# Mutating a minibinder against a Helicobacter thioredoxin-like protein

The starting design is a 63-residue helical minibinder that rests its third and fourth helices against a thioredoxin-like fold domain-containing protein from an unclassified Helicobacter. All structures and binding effects here are computed predictions, not bench measurements.

Target: MKQRFNIVFVVLFSLLFVSCNDNKIDSTLISSGSTMDSNARESEKNLDKASYADVADVFLDTNEINFNKDVLIIFGKNNCNYCDSLKDIIKKDENLKQVIKDNFNPYYVNTSYLKIHSINFNDRQSKVNTSDIAQLFAVDFTPSIVFLSKNGDVKYLFPGFTPKFKDLVLDVVRKDNAMGQYEDLNKKIHNL

Starting binder: MINFSRILKNNEGIVEEIRKAMREMKDPSYIKSALELIVDSYERGIISLETLSRRLRIVERLQ

Computed backbone of the complex, before any changes:
């Protein structure tokens, strides 16, 4: 079965087709909604994971976001050249990969896919979908880079791409900064 | 628990009312930190009132 991520569009047209005569239109595929939903979820999960395959040795393959360490979240999407450029910086630099893995729980969140994340903070678990977590952390652009402390503080939000991403990571790792100090860091990174 | 729907109905002083309520938040701290980003984005004119309202409803669910 071919999986397509026109879910909203397909749902709208499927409702129209259902109104017209859905018993005859792909009733094997549609009436197998549990199987179709299961196959669609598996295909979407595979495409999501594949979207950062070149850096899969860095990013955790999980729906859990854990605050037992500081947290790094990179928000990306499909057909995003700057997202690809950011992943390429990481792919090519083994020292950077090690710095990330040593200092963070690193997550890649692809906003092109539907996923339920489990945010584990202290003894509480909160379930949020990808759209909601991006909105929660004020992510308006892709790529966006979010650094959180294990205590839950957003240390830094960098909206967009920088070729100085390694310098940004190193500065965040070396500094136990309050959020206000990262506004100055953002200006510094843009001038590098 | 913060009632953002009440605050949003009064368009005057929305940011100040949200920040007043935020000073009393205790748990969870990542939600308070995220809320600070959302309010700052609105105050800077990056997001609309409609977008602010939508994001505040996410915060309400997670409280």
């Amino acid at each position: 079965m071919k999986q397509r991520f026109n879910i909203v569009f397909v749902v709208l047209f499927s409702l129209l087709f259902v109104s017209c005569n859905d018993n005859k239109i792909d009733s094997t595929l549609i009436s197998s909604g549990s199987t179709m939903d299961s196959n669609a979820r598996e295909s979407e999960k595979n495409l999501d994971k594949a979207s950062y395959a070149d850096v899969a040795d860095v990013f955790l393959d999980t729906n859990e976001i854990n605050f037992n360490k500081d947290v790094l979240i990179i928000f990306g999407k499909n057909n995003c050249n700057y997202c690809d450029s950011l992943k390429d910086i990481i792919k090519k630099d083994e020292n950077l990969k090690q710095v990330i893995k040593d200092n963070f729980n690193p997550y890649y969140v692809n906003t092109s896919y539907l996923k339920i994340h489990s945010i584990n903070f202290n003894d509480r678990q909160s379930k949020v979908n990808t759209s909601d977590i991006a909105q929660l952390f004020a992510v308006d652009f892709t790529p966006s880079i979010v650094f959180l402390s294990k205590n839950g503080d957003v240390k830094y939000l960098f909206p967009g791409f920088t070729p100085k991403f390694k310098d940004l990571v190193l500065d965040v790792v070396r500094k136990d900064n309050a959020m206000g100090q990262y506004e100055d860091l953002n200006k510094k990174i843009h001038n590098l | 628990m913060i009632n953002f729907s009440r605050i949003l109905k009064n368009n005057e002083g929305i940011v100040e009312e949200i920040r007043k309520a935020m000073r009393e938040m205790k748990d969870p701290s990542y939600i308070k930190s995220a809320l600070e980003l959302i309010v700052d984005s609105y105050e800077r004119g990056i997001i609309s009132l409609e977008t602010l309202s939508r994001r505040l409803r996410i915060v309400e669910r997670l409280q």

Below, residues numbered up to 63 are the binder's, and higher numbers are the target's. On helix 3, Y30 sits in a pocket lined by target F67, I119 and F121, while A34, L37 and I38 cover a hydrophobic patch formed by L136, F137 and V154. Helix 4 adds salt bridges from R55 to D140 and from R61 to D132. Each trial modifies the best design so far, called the parent.

## Trial 1: Y30→W and T51→V

Y30 touches F67, I119, F121 and G152 and hydrogen-bonds to S126, while T51 on helix 4 has no lasting contact. Here's what the pair does: it leaves predicted affinity about the same, so the parent stays.

W30 loses the hydrogen bond but reaches L136 and F137, and V51 stays off the target. Extra hydrophobic contact may offset the missing hydroxyl.

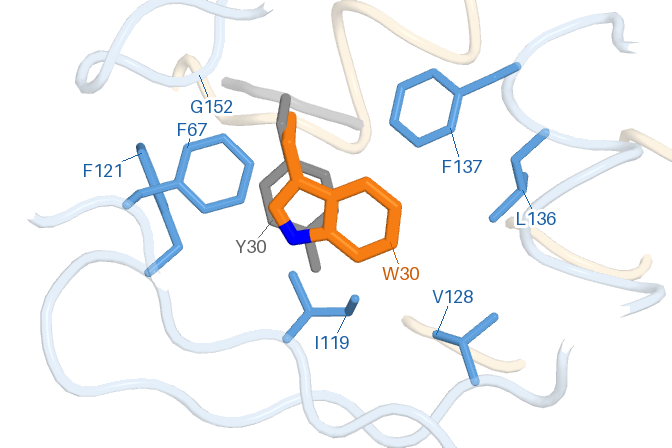
Y30→W among target F67, I119, F121, L136 and F137, with the old side chain gray, the new one orange and target residues blue. Here and below, any dashes link polar atoms that lie close in one sampled model; the text follows the consensus of the predictions, so the two can differ.

## Trial 2: Y30→N and I58→N

Asparagine replaces both the pocket tyrosine and I58, which lies against D132 and Q135 from helix 4. If tested, this variant should come out far behind the parent.

It has no reliable docked arrangement. Small polar groups probably cover these surfaces poorly, though either mutation could be responsible.

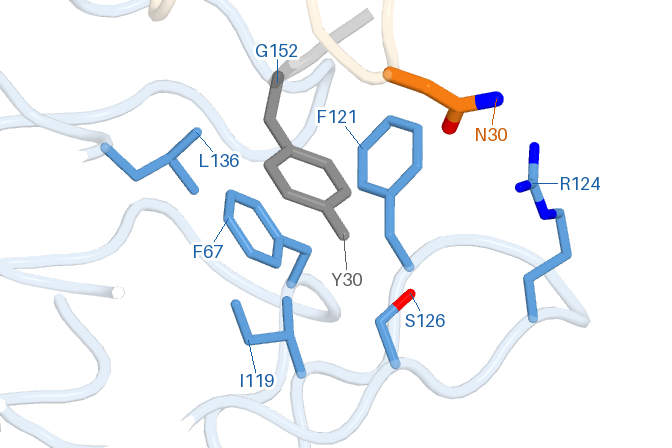
Y30→N overlaid on the parent's pose, near target F67, I119, F121 and S126.

## Trial 3: R55→H and Q63→K

R55 leans on Q135 and pairs with D140, while the terminal Q63 only grazes R124. Set against the parent, this variant is predicted to be a much weaker binder.

Its placement is uncertain. Histidine, shorter and mostly neutral, probably cannot keep the salt bridge, and K63 may also repel R124.

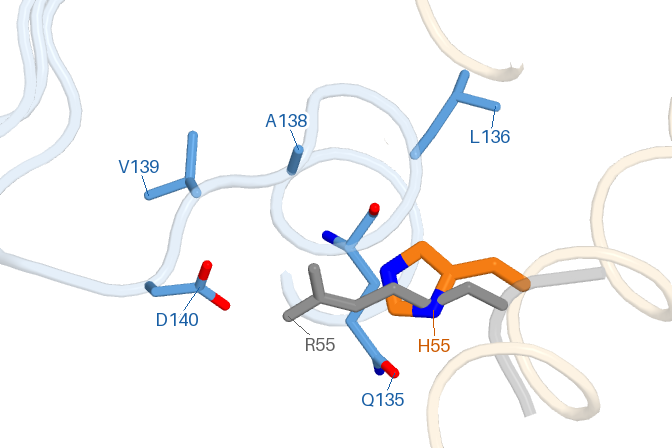
R55→H overlaid on the parent's pose, near target Q135 and D140.

## Trial 4: Y30→L and I58→V

The pocket tyrosine becomes aliphatic, and I58, beside D132 and Q135, shrinks. Together they leave modelled affinity roughly unchanged, and the parent is kept.

The binder shifts, with L30 touching F67, F121, F137 and G152, and V58 touching D132 and L136. This suggests the pocket can accept a sizeable hydrophobe without a ring.

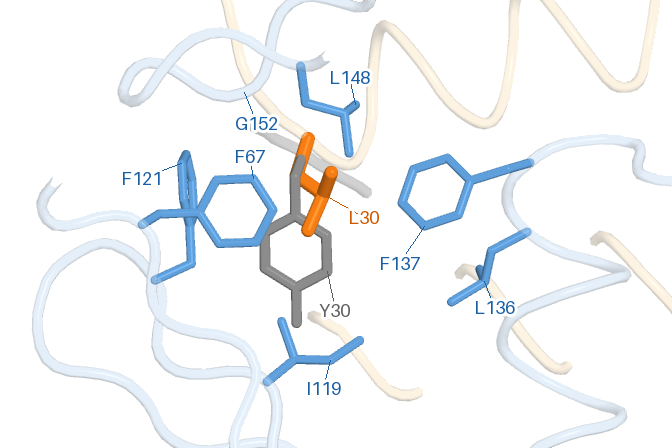
Y30→L among target F67, F121, F137 and G152.

## Trial 5: Q63→L

Leucine replaces the terminal glutamine that brushes R124. In a test, it should finish about level with the parent, and it is not kept.

L63 hydrogen-bonds to R124 through its backbone, which needs no particular side chain.

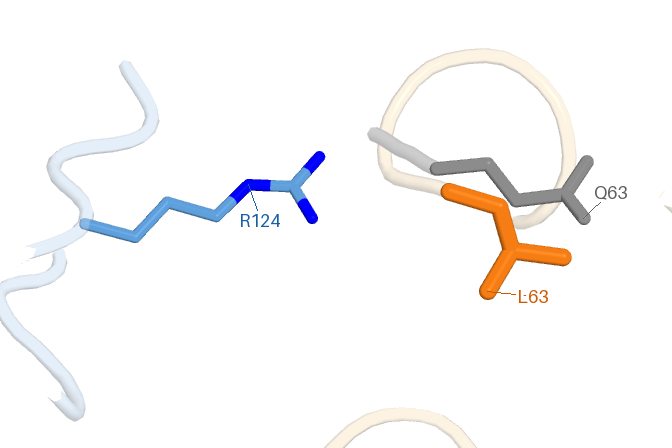
Q63→L beside target R124.

## Trial 6: Y30→T

Only the tyrosine between F67, I119 and F121 changes. Compared with the parent, the variant is a far weaker predicted binder.

No dependable pose emerges. Threonine is probably too short to fill the pocket or bring its hydroxyl to S126.

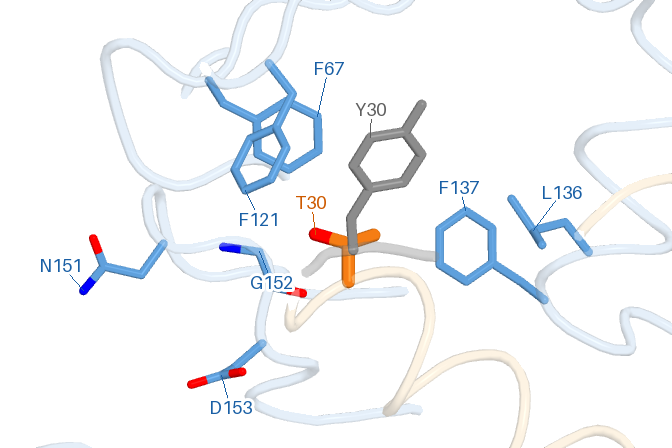
Y30→T with target F67, F121, L136 and F137.

## Trial 7: I58→R

Arginine replaces the isoleucine resting on D132 and Q135. Here's the computed effect: affinity drops sharply.

The nearby acid might seem inviting, but the binder no longer docks convincingly. A long, charged side chain may fit badly where the helices meet.

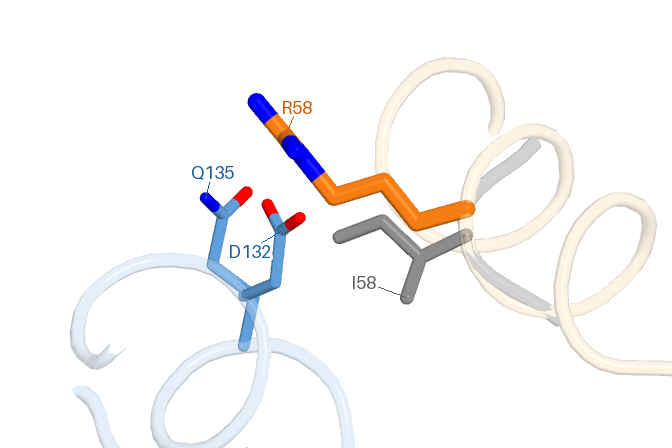
I58→R overlaid on the parent's pose, beside target D132 and Q135.

## Trial 8: Y30→D and E36→Q

The pocket tyrosine becomes an acid, and E36, a helix 3 residue with no stable target partner, becomes neutral. If tested, the pair should trail the parent badly.

There is no trustworthy pose to inspect. Burying a charge among phenylalanines is the likely problem, although Q36 is not tested separately.

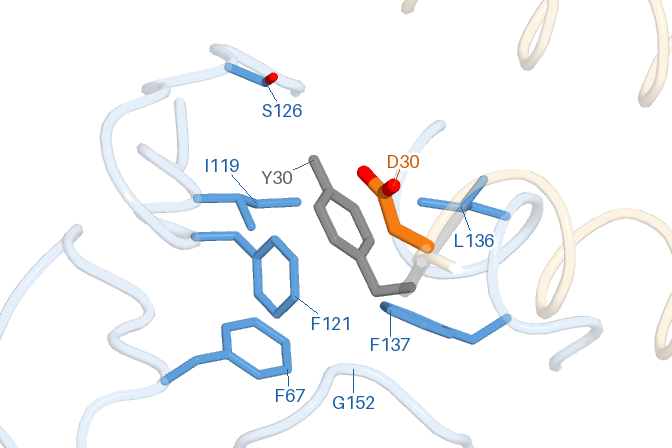
Y30→D overlaid on the parent's pose, among target F67, I119, F121 and F137.

## Trial 9: M22→A and Y30→W

M22 on helix 2 is off the interface, and Y30 occupies the aromatic pocket. This variant is modelled as roughly equivalent to the parent, which stays.

W30 again adds L136 and F137 while giving up S126, and A22 makes no regular contact. The exchange again looks like an even trade.

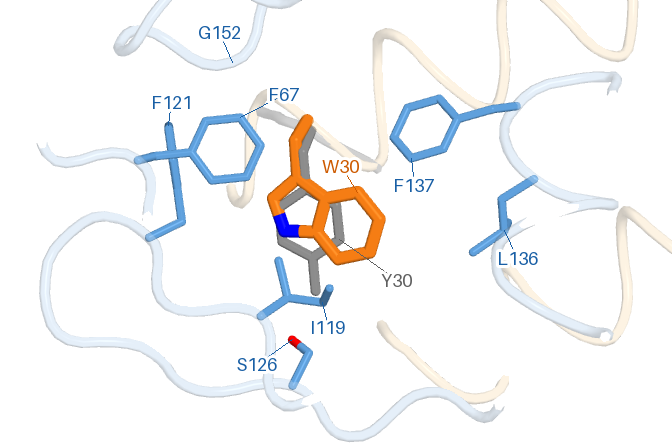
Y30→W near target F67, F121, L136 and F137, with the parent overlaid on the new pose.

## Trial 10: A34→S and V39→A

On helix 3, A34 touches L136 and F137, while V39 has no persistent contact. Here's what these mutations do: they raise predicted affinity, and both carry forward.

S34 stays against L136 and hydrogen-bonds to its backbone. The binder shifts, bringing P28 to N151 and S29 to F121, with a bond between the S29 and N151 backbones. Serine plausibly helps by adding a polar bond with little bulk, but A39, though off the target, could influence the shift.

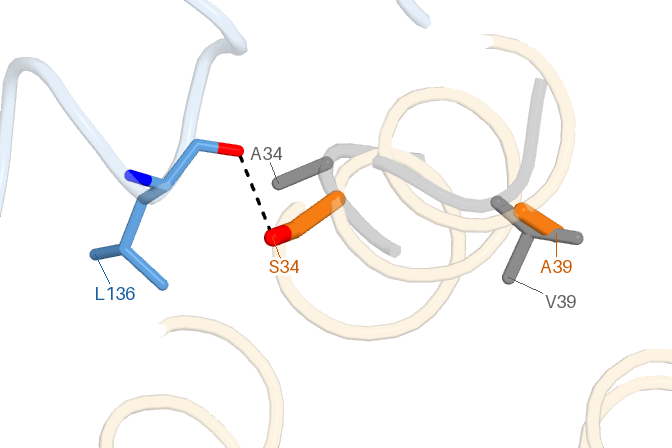
A34→S and V39→A with target L136, the previous parent overlaid on the new pose.

## Trial 11: S29→R and Y30→F

Loop residue S29 now contacts F121 and N151, while Y30 touches F67, I119, F121 and F137 and bonds to S126. If tested, this variant should fall far behind the parent.

It cannot be placed reliably. Since W30 and L30 manage without the hydroxyl, crowding by R29 is a reasonable suspect, but those results come from a different parent.

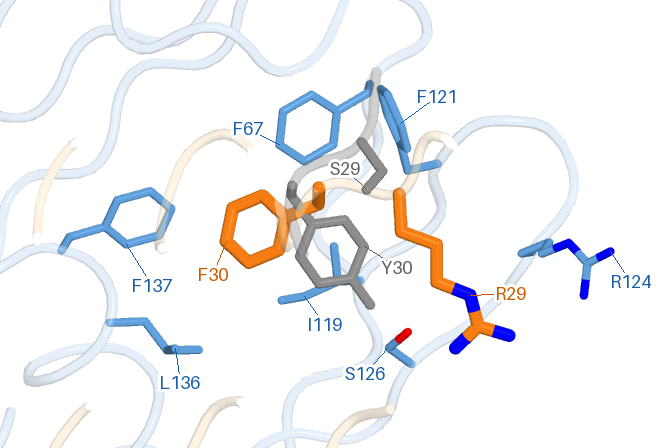
Y30→F and S29→R near target F67, F121, R124 and S126.

## Trial 12: P28→S and I47→V

Both sit in loops, P28 against N151 and I47 just within reach of D140. Set against the parent, this variant is a stronger predicted binder, and it becomes the new parent.

S28 keeps the N151 contact and hydrogen-bonds to D153, which proline cannot do. V47 still only skims D140, but S41 now bonds to that acid, I46 rests against it, and Y30 reaches L136. The gain may come from either end of helix 3.

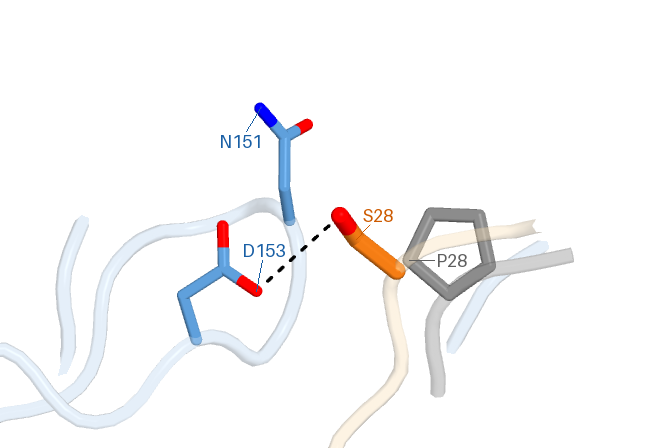
P28→S beside target N151 and D153.

## Trial 13: Q63→L

In this parent, Q63 already bonds to R124 through its backbone. The mutation leaves expected affinity about where it is and is not adopted.

L63 makes the same bond, again suggesting that this side chain matters little.

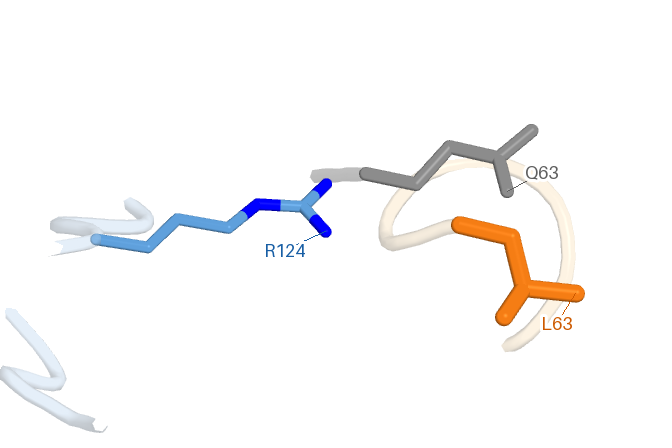
Q63→L next to target R124.

## Trial 14: S29→Q and D40→G

S29 lies against F121, and D40 on helix 3 has no consistent target contact. Put to a test, this pair should come out behind the parent.

Q29 adds contacts with N151 and G152 and a hydrogen bond to D153, but the S28–D153 and Y30–S126 bonds disappear. Glutamine may compete with S28, and glycine may loosen the helix.

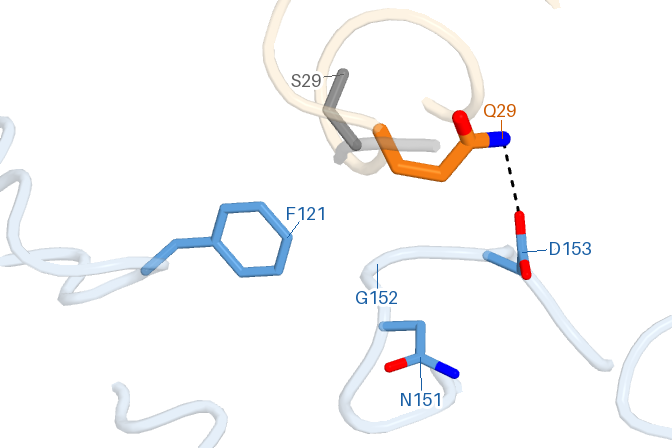
S29→Q with target F121, N151, G152 and D153.

## Trial 15: S28→Y and L62→K

S28 touches N151 and bonds to D153. L62, ending helix 4, covers V128 and L136 and makes a backbone bond to R124. Relative to the parent, the variant is predicted to bind far more weakly.

Y28 loses its hold on the target. K62 keeps V128 and bonds to the K127 backbone, but leaves L136. Both losses probably contribute.

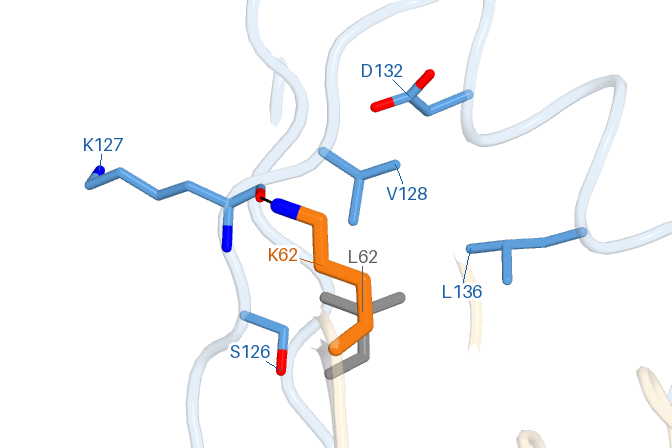
L62→K near target K127, V128 and L136.

## Trial 16: E36→F

E36 on helix 3 still has no stable partner on the target. Here's what phenylalanine does: it raises predicted affinity, and it is kept.

F36 settles against V154. As the only mutation, it earns the credit, probably by extending the hydrophobic contact beside L37.

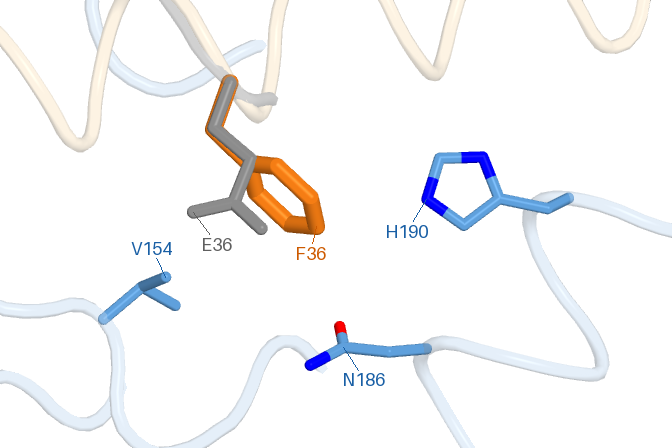
E36→F with target V154, N186 and H190, the previous parent overlaid on the new pose.

## The resulting design

The best design carries P28→S, A34→S, E36→F, V39→A and I47→V, and is predicted to bind far better than the start.

Final binder: MINFSRILKNNEGIVEEIRKAMREMKDSSYIKSSLFLIADSYERGIVSLETLSRRLRIVERLQ

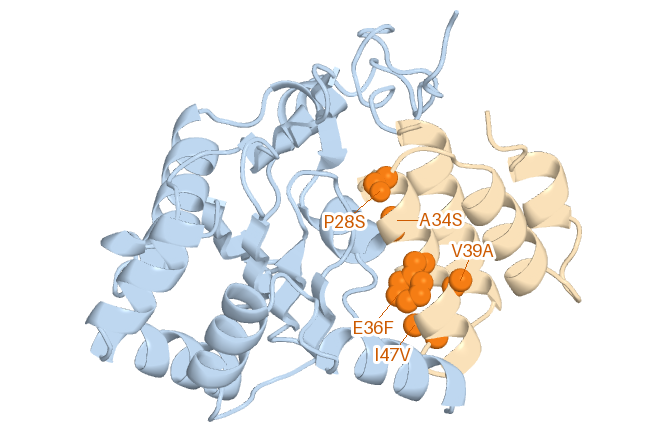
The final complex, with the target pale blue, the binder pale orange and side chains that differ from the start as orange spheres.

## What this target wants

The predictions favor a large hydrophobic side chain at binder position 30, in the pocket around target F67 and F121. Tyrosine, tryptophan and leucine all appear acceptable. They also favor nonpolar coverage nearby: F36 and L37 over V154, L62 over V128 and L136, and a compact hydrophobe at 58.

Around that core, the favored design uses serines for hydrogen bonds: S28 to D153, S41 to D140, and S33 and S34 to the target backbone. R55 and R61 keep their salt bridges with D140 and D132.

The clearest predicted liabilities are threonine at 30 and arginine at 58. Paired mutations also argue, less directly, against other small polar residues at those sites, bulk at 28 or 29, glycine at 40, histidine at 55 and lysine at 62.